# Mutations in a minibinder against dynein light chain

The target is dynein light chain from Petrosaviidae.

Target sequence: MGTKGSQRLAVDGQRRRRSVSGTTIGAKQAAALLHVKVIAAEMAEFMQVHAFRSARRACAQQGDRFSTKQVASEIKKEFDKTYGPTWHCIVGTSFGSFVTHSRGCFLYFTMDNILIMLFMTRSHELLTS

Starting binder sequence: SRLILTIRPPEDPEEHLTMVFNDEDGNFVVISLIDGKVEIIASEDVELEASVEEVENEDGGIDIVVRVDSSMDFEPFPQDIVNPPQVEIEIQ

Modelled complex:
Amino acid sequence: MGTKGSQRLAVDGQRRRRSVSGTTIGAKQAAALLHVKVIAAEMAEFMQVHAFRSARRACAQQGDRFSTKQVASEIKKEFDKTYGPTWHCIVGTSFGSFVTHSRGCFLYFTMDNILIMLFMTRSHELLTS
Amino acid sequence: SRLILTIRPPEDPEEHLTMVFNDEDGNFVVISLIDGKVEIIASEDVELEASVEEVENEDGGIDIVVRVDSSMDFEPFPQDIVNPPQVEIEIQ
């Protein structure tokens, strides 16, 4: 029993390097172009890119009164339509959250000083407040 | 600030748990249970020490206890995302 921090690491970075398609934009390139910082991801790169673009579109659709609820709703609706239910999205400037999510279906990133968390559950077990 | 999590791992191996804590200064700590392993990610200005221990619960199964000492002040979770029966959270 010891004190230790644990973190997700690229265990064999250089040795397990994968060839990336030259015609497909990766999540790191897309994040840089869209001014996104990824905090945590358990999600395929193409889905991450989709989330960044969806978030940019949802934010651009906001009028004079910015609504984090509407941004979250638009991202969720797009992901439900594209990948099937049930996705959940939280948008805010500060929040703590506990989530249970399906494998490969969690993304947490910042864009324009807002925090966006996007994840999927396989059952419709969110308790309503 | 000290955080103590008692986690009962999900029965479904395709189900993962992630907890996100942040503050009004933009600091964050993300704690995940993925494939039985605890992963912790923190923003660069947060000092953090953590320990992970497996503890036998009253049902004969194994709970995972995560203890985090951090320079960040933790706040209680909001009510919008709920799955509390699998995790007990104590903030000190």
């Amino acid at each position: 029993m010891g004190t230790k921090g644990s973190q997700r690491l690229a265990v064999d970075g250089q040795r397990r390097r994968r060839s990336v398609s030259g015609t497909t934009i990766g999540a790191k390139q897309a994040a840089a172009l869209l001014h996104v910082k990824v905090i945590a991801a358990e999600m395929a790169e193409f889905m991450q890119v989709h989330a960044f673009r969806s978030a940019r579109r949802a934010c651009a659709q906001q009028g004079d009164r910015f609504s984090t609820k509407q941004v979250a709703s638009e991202i969720k609706k797009e992901f439900d339509k594209t990948y099937g239910p049930t996705w959940h999205c939280i948008v805010g400037t500060s929040f703590g959250s506990f989530v249970t999510h399906s494998r490969g279906c969690f993304l947490y990133f910042t864009m324009d000083n807002i925090l966006i968390m996007l994840f999927m559950t396989r059952s419709h077990e969110l308790l309503t407040s | 600030s000290r955080l103590i999590l008692t986690i009962r791992p999900p029965e479904d191996p395709e189900e993962h748990l992630t907890m996100v804590f942040n503050d009004e200064d933009g600091n964050f700590v993300v704690i995940s249970l993925i494939d039985g392993k605890v992963e912790i990610i923190a923003s660069e200005d947060v000092e953090l020490e953590a320990s992970v221990e497996e503890v036998e619960n009253e049902d004969g199964g194994i709970d995972i206890v995560v203890r985090v000492d951090s320079s960040m002040d933790f706040e209680p979770f909001p009510q919008d995302i709920v799955n509390p029966p699998q995790v007990e959270i104590e903030i000190q």

All structures and binding outcomes here are computed predictions, with no experimental measurements behind them.

Mutant 1. With D35Y, predicted binding suffers. In the starting design, Asp35 sits in a binder loop and forms a salt bridge with target Arg103. Tyrosine is bulkier and uncharged, so losing that pairing is a plausible cause, but the mutant cannot be placed on the target reliably enough to read its contacts. The starting design is kept.

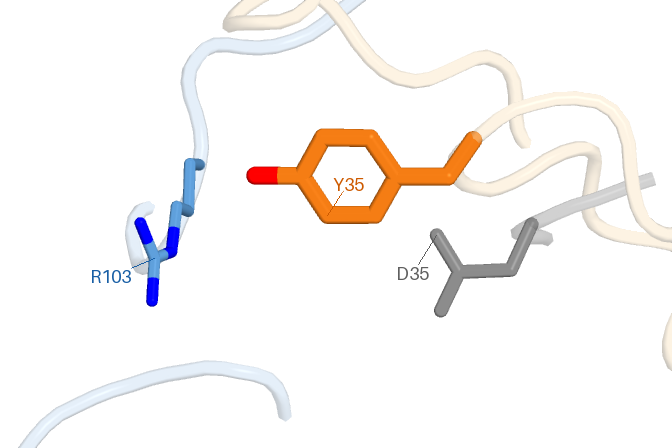
D35Y near target Arg103, with the old side chain in gray, the new one in orange and the target in blue. Here and below, any dashes link polar atoms that lie close in one sampled model; the text goes by what most predictions agree on, which may be fewer bonds.

Mutant 2. Carrying L17Q, the binder is predicted to bind far better than the starting design. Leu17, on the binder's second strand, lies against target Phe98 and Thr100, while the polar glutamine touches only Thr100. Elsewhere, binder Glu14 gains packing against target Arg103, binder His16 loses packing against target His101, and binder Asn22 loses its hydrogen bond to target Ser94. These small changes do not explain so large a gain. L17Q is carried forward.

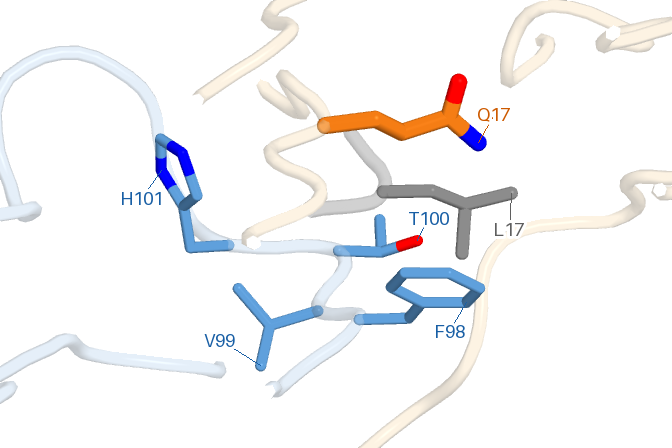
L17Q with target Phe98, Val99, Thr100 and His101.

Mutant 3. The E14K mutant's predicted affinity falls below that of the best design so far. Binder Glu14, in a loop, rests against target Arg103 and shares a backbone hydrogen bond with it. Lysine keeps the bond but loses the packing, probably because a positive side chain is a poor neighbor for arginine. The bond from binder Asn22 to target Ser94 returns without making up the difference, and Glu14 stays.

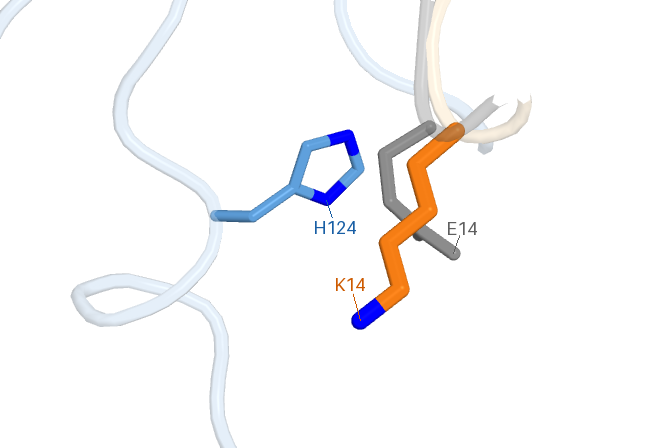
E14K with target His124, the old binder overlaid on the new pose.

Mutant 4. If V20L is introduced, binding is expected to weaken. Val20, on the binder's second strand, pairs through its backbone with target Ser97 and sets its side chain against target Tyr108 and Met117. Leucine keeps the pairing and the tyrosine contact but trades Met117 for target Phe95. The smaller, beta-branched valine may suit both the strand and this hydrophobic patch better, and it is retained.

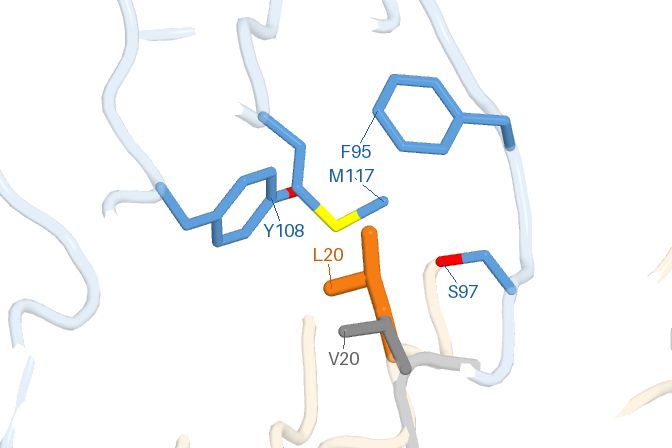
V20L among target Phe95, Ser97, Tyr108 and Met117.

Mutant 5. In the case of E15V, modelled binding suffers. Glu15, also on the binder's second strand, lies against target Thr100, whereas valine contacts target Glu125. Binder His16 regains its packing on target His101, but binder Glu14 loses its packing on target Arg103. The longer glutamate may help seat this end of the strand. The mutation is dropped.

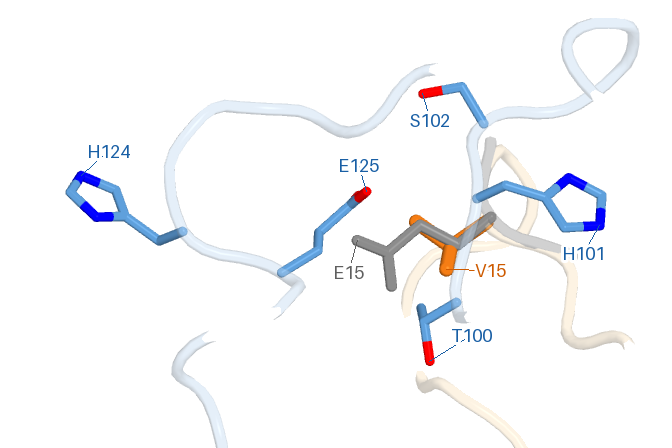
E15V with target Thr100, His101, Ser102, His124 and Glu125.

Mutant 6. Carrying M19N and N83D, the binder is predicted to bind far worse than the best design so far. Met19, on the binder's second strand, covers target Phe98. Asn83, in a binder loop, hydrogen-bonds to target Thr100 through both backbone and side chain and touches target Thr121. The mutant has no dependable modelled position on the target. Asparagine is a poor substitute for a hydrophobic methionine, and aspartate lacks asparagine's side-chain hydrogen-bond donor, so either mutation could be responsible. Neither is kept.

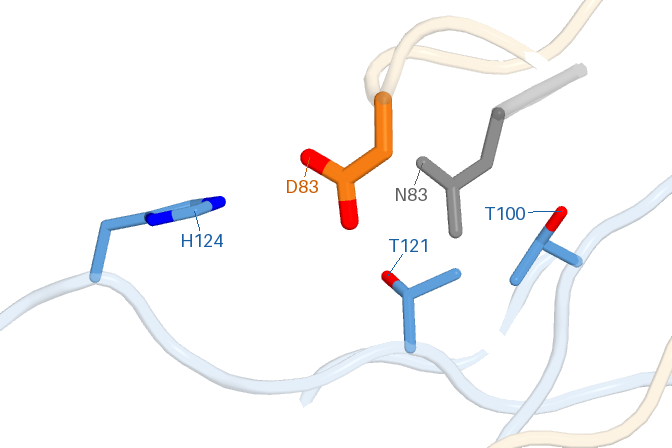
N83D with target Thr100, Thr121 and His124.

Mutant 7. The S43L mutant's computed affinity for the target decreases. Ser43, on the binder's fourth strand, has no lasting target contact at this stage. Leucine reaches target Lys4, and its backbone hydrogen-bonds to target Gln7. Farther away, packing returns between binder His16 and target His101 and disappears between binder Glu14 and target Arg103. The contacts give no clear reason for the decline, and Ser43 stays.

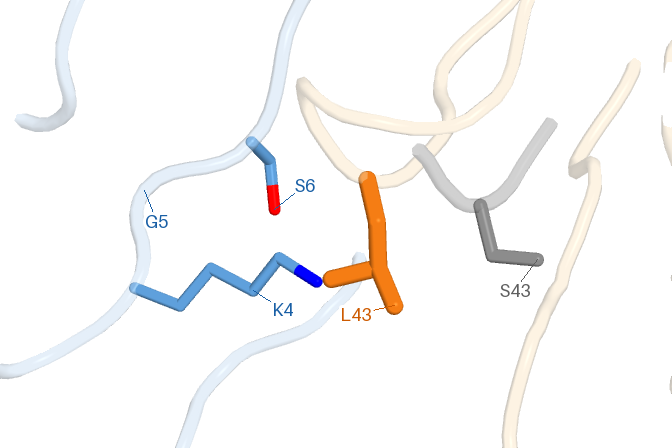
S43L beside target Lys4, Gly5 and Ser6.

Mutant 8. If H16T and P78L are introduced, the prediction is weaker binding. His16, on the binder's second strand, hydrogen-bonds to target Glu42 and lies against both it and target Arg103. Threonine keeps the backbone bond to target His101 and packs there, but gives up the other contacts. In a binder loop, Pro78 only grazes target Gly96, and leucine finds no regular partner. Other binder residues make new contacts with target Phe95 and Gly96. Losing the histidine looks the likelier cost, though the two effects cannot be separated. Both mutations are dropped.

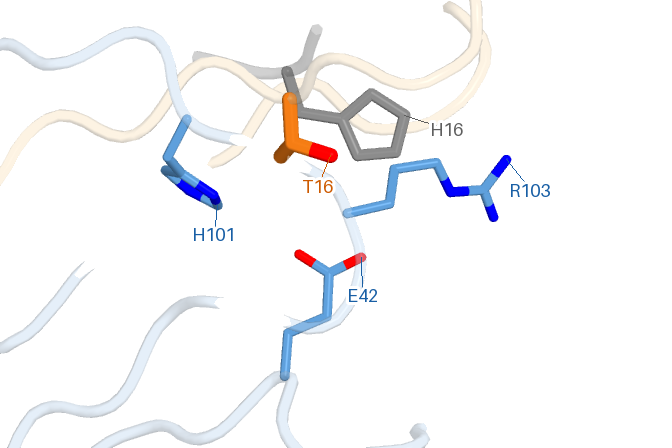
H16T with target Glu42, His101 and Arg103.

Mutant 9. With E44L and V46L together, predicted binding suffers. Neither of these binder loop positions holds a consistent target contact before or after the change, and the only addition is binder Ile81 against target Ile90. The interface does not account for the result, although an effect on the loop's own shape is possible. The best design so far is unchanged.

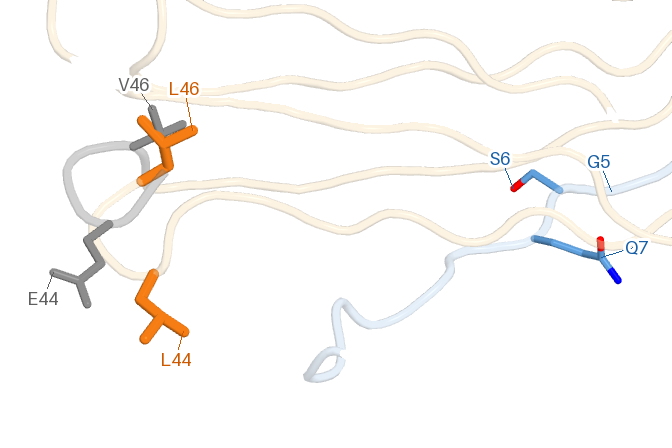
E44L and V46L near target Gly5, Ser6 and Gln7.

Mutant 10. Carrying I41V, the binder is expected to bind worse than the best design so far. Ile41, on the binder's fourth strand, brushes target Ile39 and Ala40. Valine, one carbon smaller, keeps only the faint contact with Ile39. Reach may matter here, but such light contacts are thin evidence. Ile41 is retained.

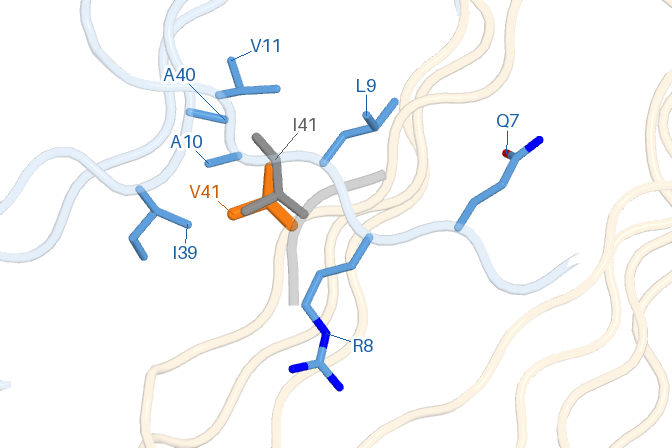
I41V with target Gln7 through Val11, Ile39 and Ala40.

Mutant 11. The T18S and D80N double mutant's predicted affinity increases. On the binder's second strand, Ser18 keeps threonine's backbone bond to target Val99 and its contact with target Phe106, but loses the hydrogen bond to target His101. The larger change is in a binder loop, where Asp80 only skims target Ile90, Ser97 and Phe98. Asn80 settles against Ile90 and Ser97, pairs through its backbone with target Gly96 and Phe98, and bonds its side chain to the Gly96 backbone. Binder Pro78 and Val82 also gain packing. A neutral amide may let the loop lie closer along the target strand, though neither mutation is tested alone. Both are carried forward with L17Q.

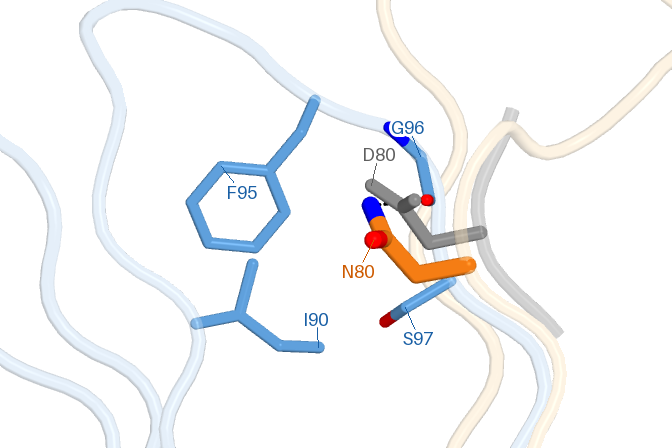
D80N with target Ile90, Phe95, Gly96 and Ser97.

Mutant 12. If I89L is introduced, predicted binding stays about the same. Ile89, on the binder's seventh strand, rests on target Phe98. Leucine touches the ring more lightly, while binder Val87 comes into contact with it, so one hydrophobic contact may compensate for the other. The mutation is not adopted.

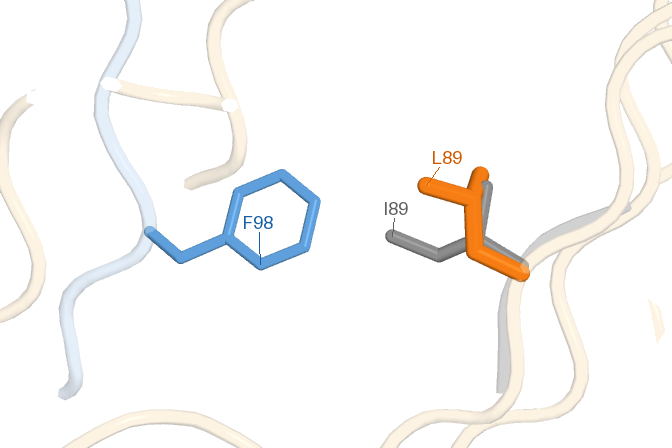
I89L with target Phe98, the old binder overlaid on the new pose.

Mutant 13. With Q17L and E49R, modelled binding is essentially unaffected. Binder Gln17 by now hydrogen-bonds to target Thr100 as well as touching it, and leucine keeps only the packing. Position 49, on the binder's fifth strand, makes no persistent contact with either side chain. The binder shifts, bringing its Val20 against target Met117 and breaking the bond from its Asn22 to target Ser94. Since leucine returns here at no evident cost, the large gain in mutant 2 may depend on the surrounding sequence and pose. Neither mutation is kept.

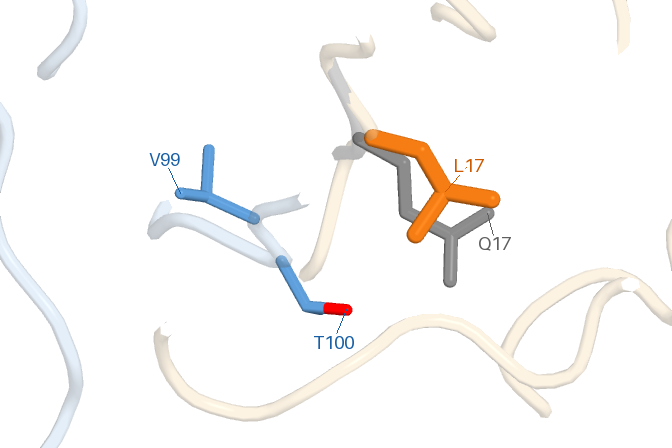
Q17L with target Val99 and Thr100, the old binder overlaid on the new pose.

Mutant 14. Carrying N22H and I40P, the binder is predicted to bind much like the best design so far. Asn22, on the binder's second strand, hydrogen-bonds to target Ser94 and the Gly96 backbone and touches target Phe95. In a shifted pose, histidine pairs with the Phe95 backbone, hydrogen-bonds to target Tyr108, and lies against Tyr108 and target Leu115. On the binder's fourth strand, proline removes Ile40's glancing contact with target Gln7. Gains and losses may roughly cancel, and the pair is not adopted.

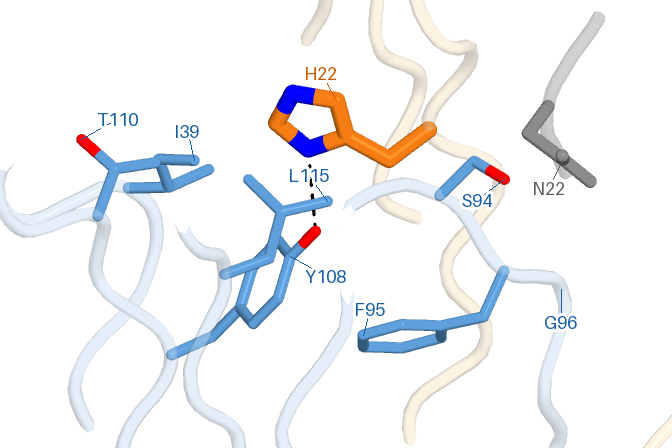
N22H with target Ser94, Phe95, Gly96, Tyr108 and Leu115.

Mutant 15. The V82L mutant's computed affinity decreases. Val82, in a binder loop, fits against target His88, Val99 and Phe119 while its backbone bonds to target Phe98 and Thr100. Leucine loses the Val99 contact and the Thr100 bond, and binder Pro85 also leaves Val99. The longer side chain probably holds part of the loop away from the target strand. Val82 stays.

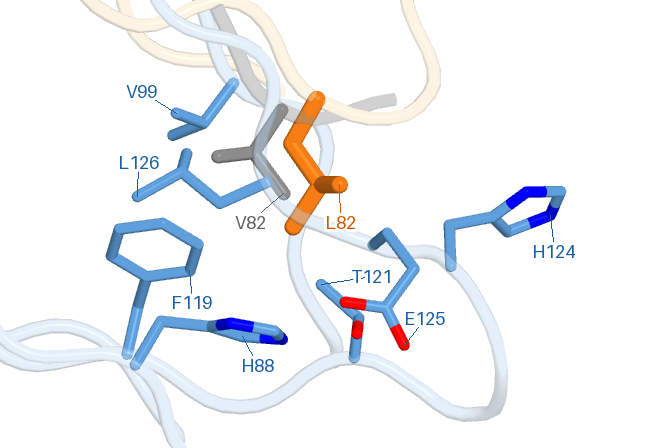
V82L with target His88, Val99, Phe119 and Thr121.

Mutant 16. If F21L is introduced, binding is expected to improve. Phe21, on the binder's second strand, lies against target Phe98, whereas leucine makes only light contact with target Phe95, Gly96 and Tyr108. However, Leu5 and Ile7 on the binder's first strand now reach Phe98, and binder Ser18 gains a hydrogen bond to target His101. Removing the bulky ring may let the binder close around Phe98, outweighing losses such as the side-chain bond from binder Asn80 to target Gly96. F21L is carried forward.

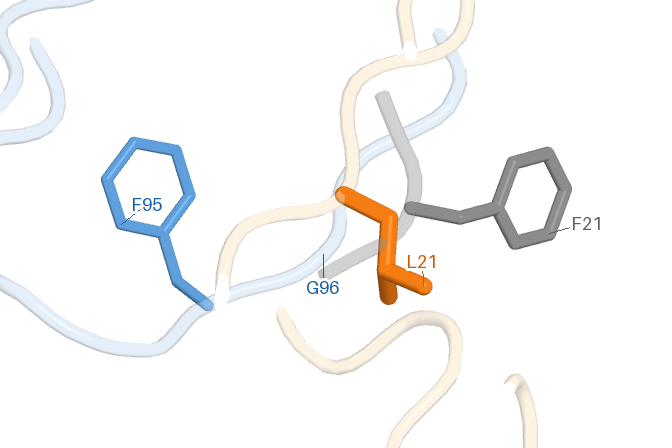
F21L with target Phe95 and Gly96, the old binder overlaid on the new pose.

Mutant 17. In the case of M19W, predicted binding suffers badly. Tryptophan contacts target Phe98 as binder Met19 does, but binder Leu5 and Ile7 lose their hold on that ring, and binder Ala42 no longer packs against target Gln7. New backbone bonds from binder Asn80 and Val82 to Phe98 do not compensate. The large, rigid indole probably crowds a site that flexible methionine can share with its neighbors. Met19 is retained.

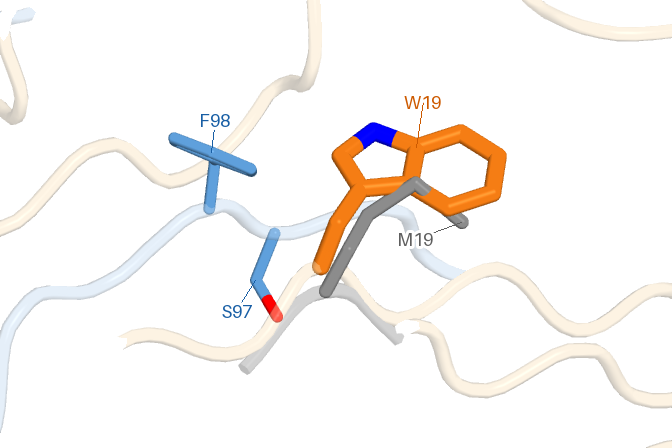
M19W with target Ser97 and Phe98.

Mutant 18. Carrying H16D and I41E, the binder is predicted to bind far worse than the best design so far. Binder Asp16 keeps the backbone bond to target His101 and gains a salt bridge with target Arg103, but it replaces histidine's hydrogen bond to target Glu42 with a close approach of like charges. Binder Ile41 by now lies against target Arg8, while glutamate there only brushes target Ile39. Binder Leu5 and Ile7 also lose target Phe98. Repulsion and lost packing may both contribute, and neither mutation is kept.

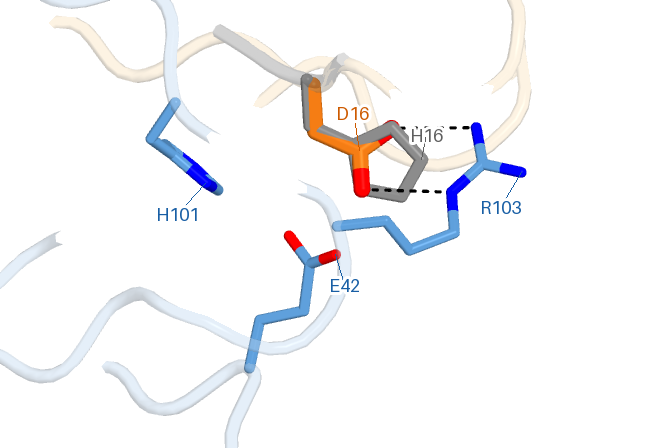
H16D with target Glu42, His101 and Arg103.

The best design overall is mutant 16, which carries L17Q, T18S, F21L and D80N. It is predicted to bind far better than the starting design, and its interface is modelled with confidence.

Final binder sequence: SRLILTIRPPEDPEEHQSMVLNDEDGNFVVISLIDGKVEIIASEDVELEASVEEVENEDGGIDIVVRVDSSMDFEPFPQNIVNPPQVEIEIQ

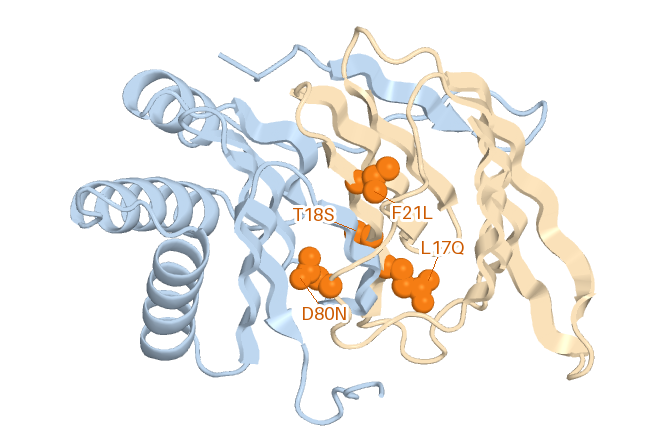
The final complex, with the target in pale blue, the binder in pale orange and the side chains that differ from the start as orange spheres.

The predictions favor a binder whose second strand pairs, backbone to backbone, with the target from Phe95 to His101, while the binder loop from Gln79 to Asn83 grips the same stretch. The binder's fourth strand adds pairing with target Gln7 and Leu9. Target Phe98 appears best served by a group of hydrophobic side chains, including binder Leu5, Ile7, Met19, Phe77 and Val87, with leucine preferred to phenylalanine at binder position 21. Valine is favored over leucine at binder position 20, against target Tyr108 and Met117, and at position 82, against target His88 and Phe119.

Among polar contacts, the predictions favor acidic binder residues at 14 and 35 near target Arg103, and glutamate at 15 beside target Thr100. On the evidence of double mutants, they also favor binder His16 facing target Glu42, binder Asn83 at target Thr100, and binder Ser18 together with Asn80. Glutamine suits binder position 17, though its advantage seems to depend on context, and position 22 appears to tolerate histidine. The predictions argue against tryptophan at binder position 19, a positive charge at 14, shortening Ile41 and adding leucines around positions 43 to 46. A polar residue at 19 and a negative charge next to target Glu42 are probably also best avoided.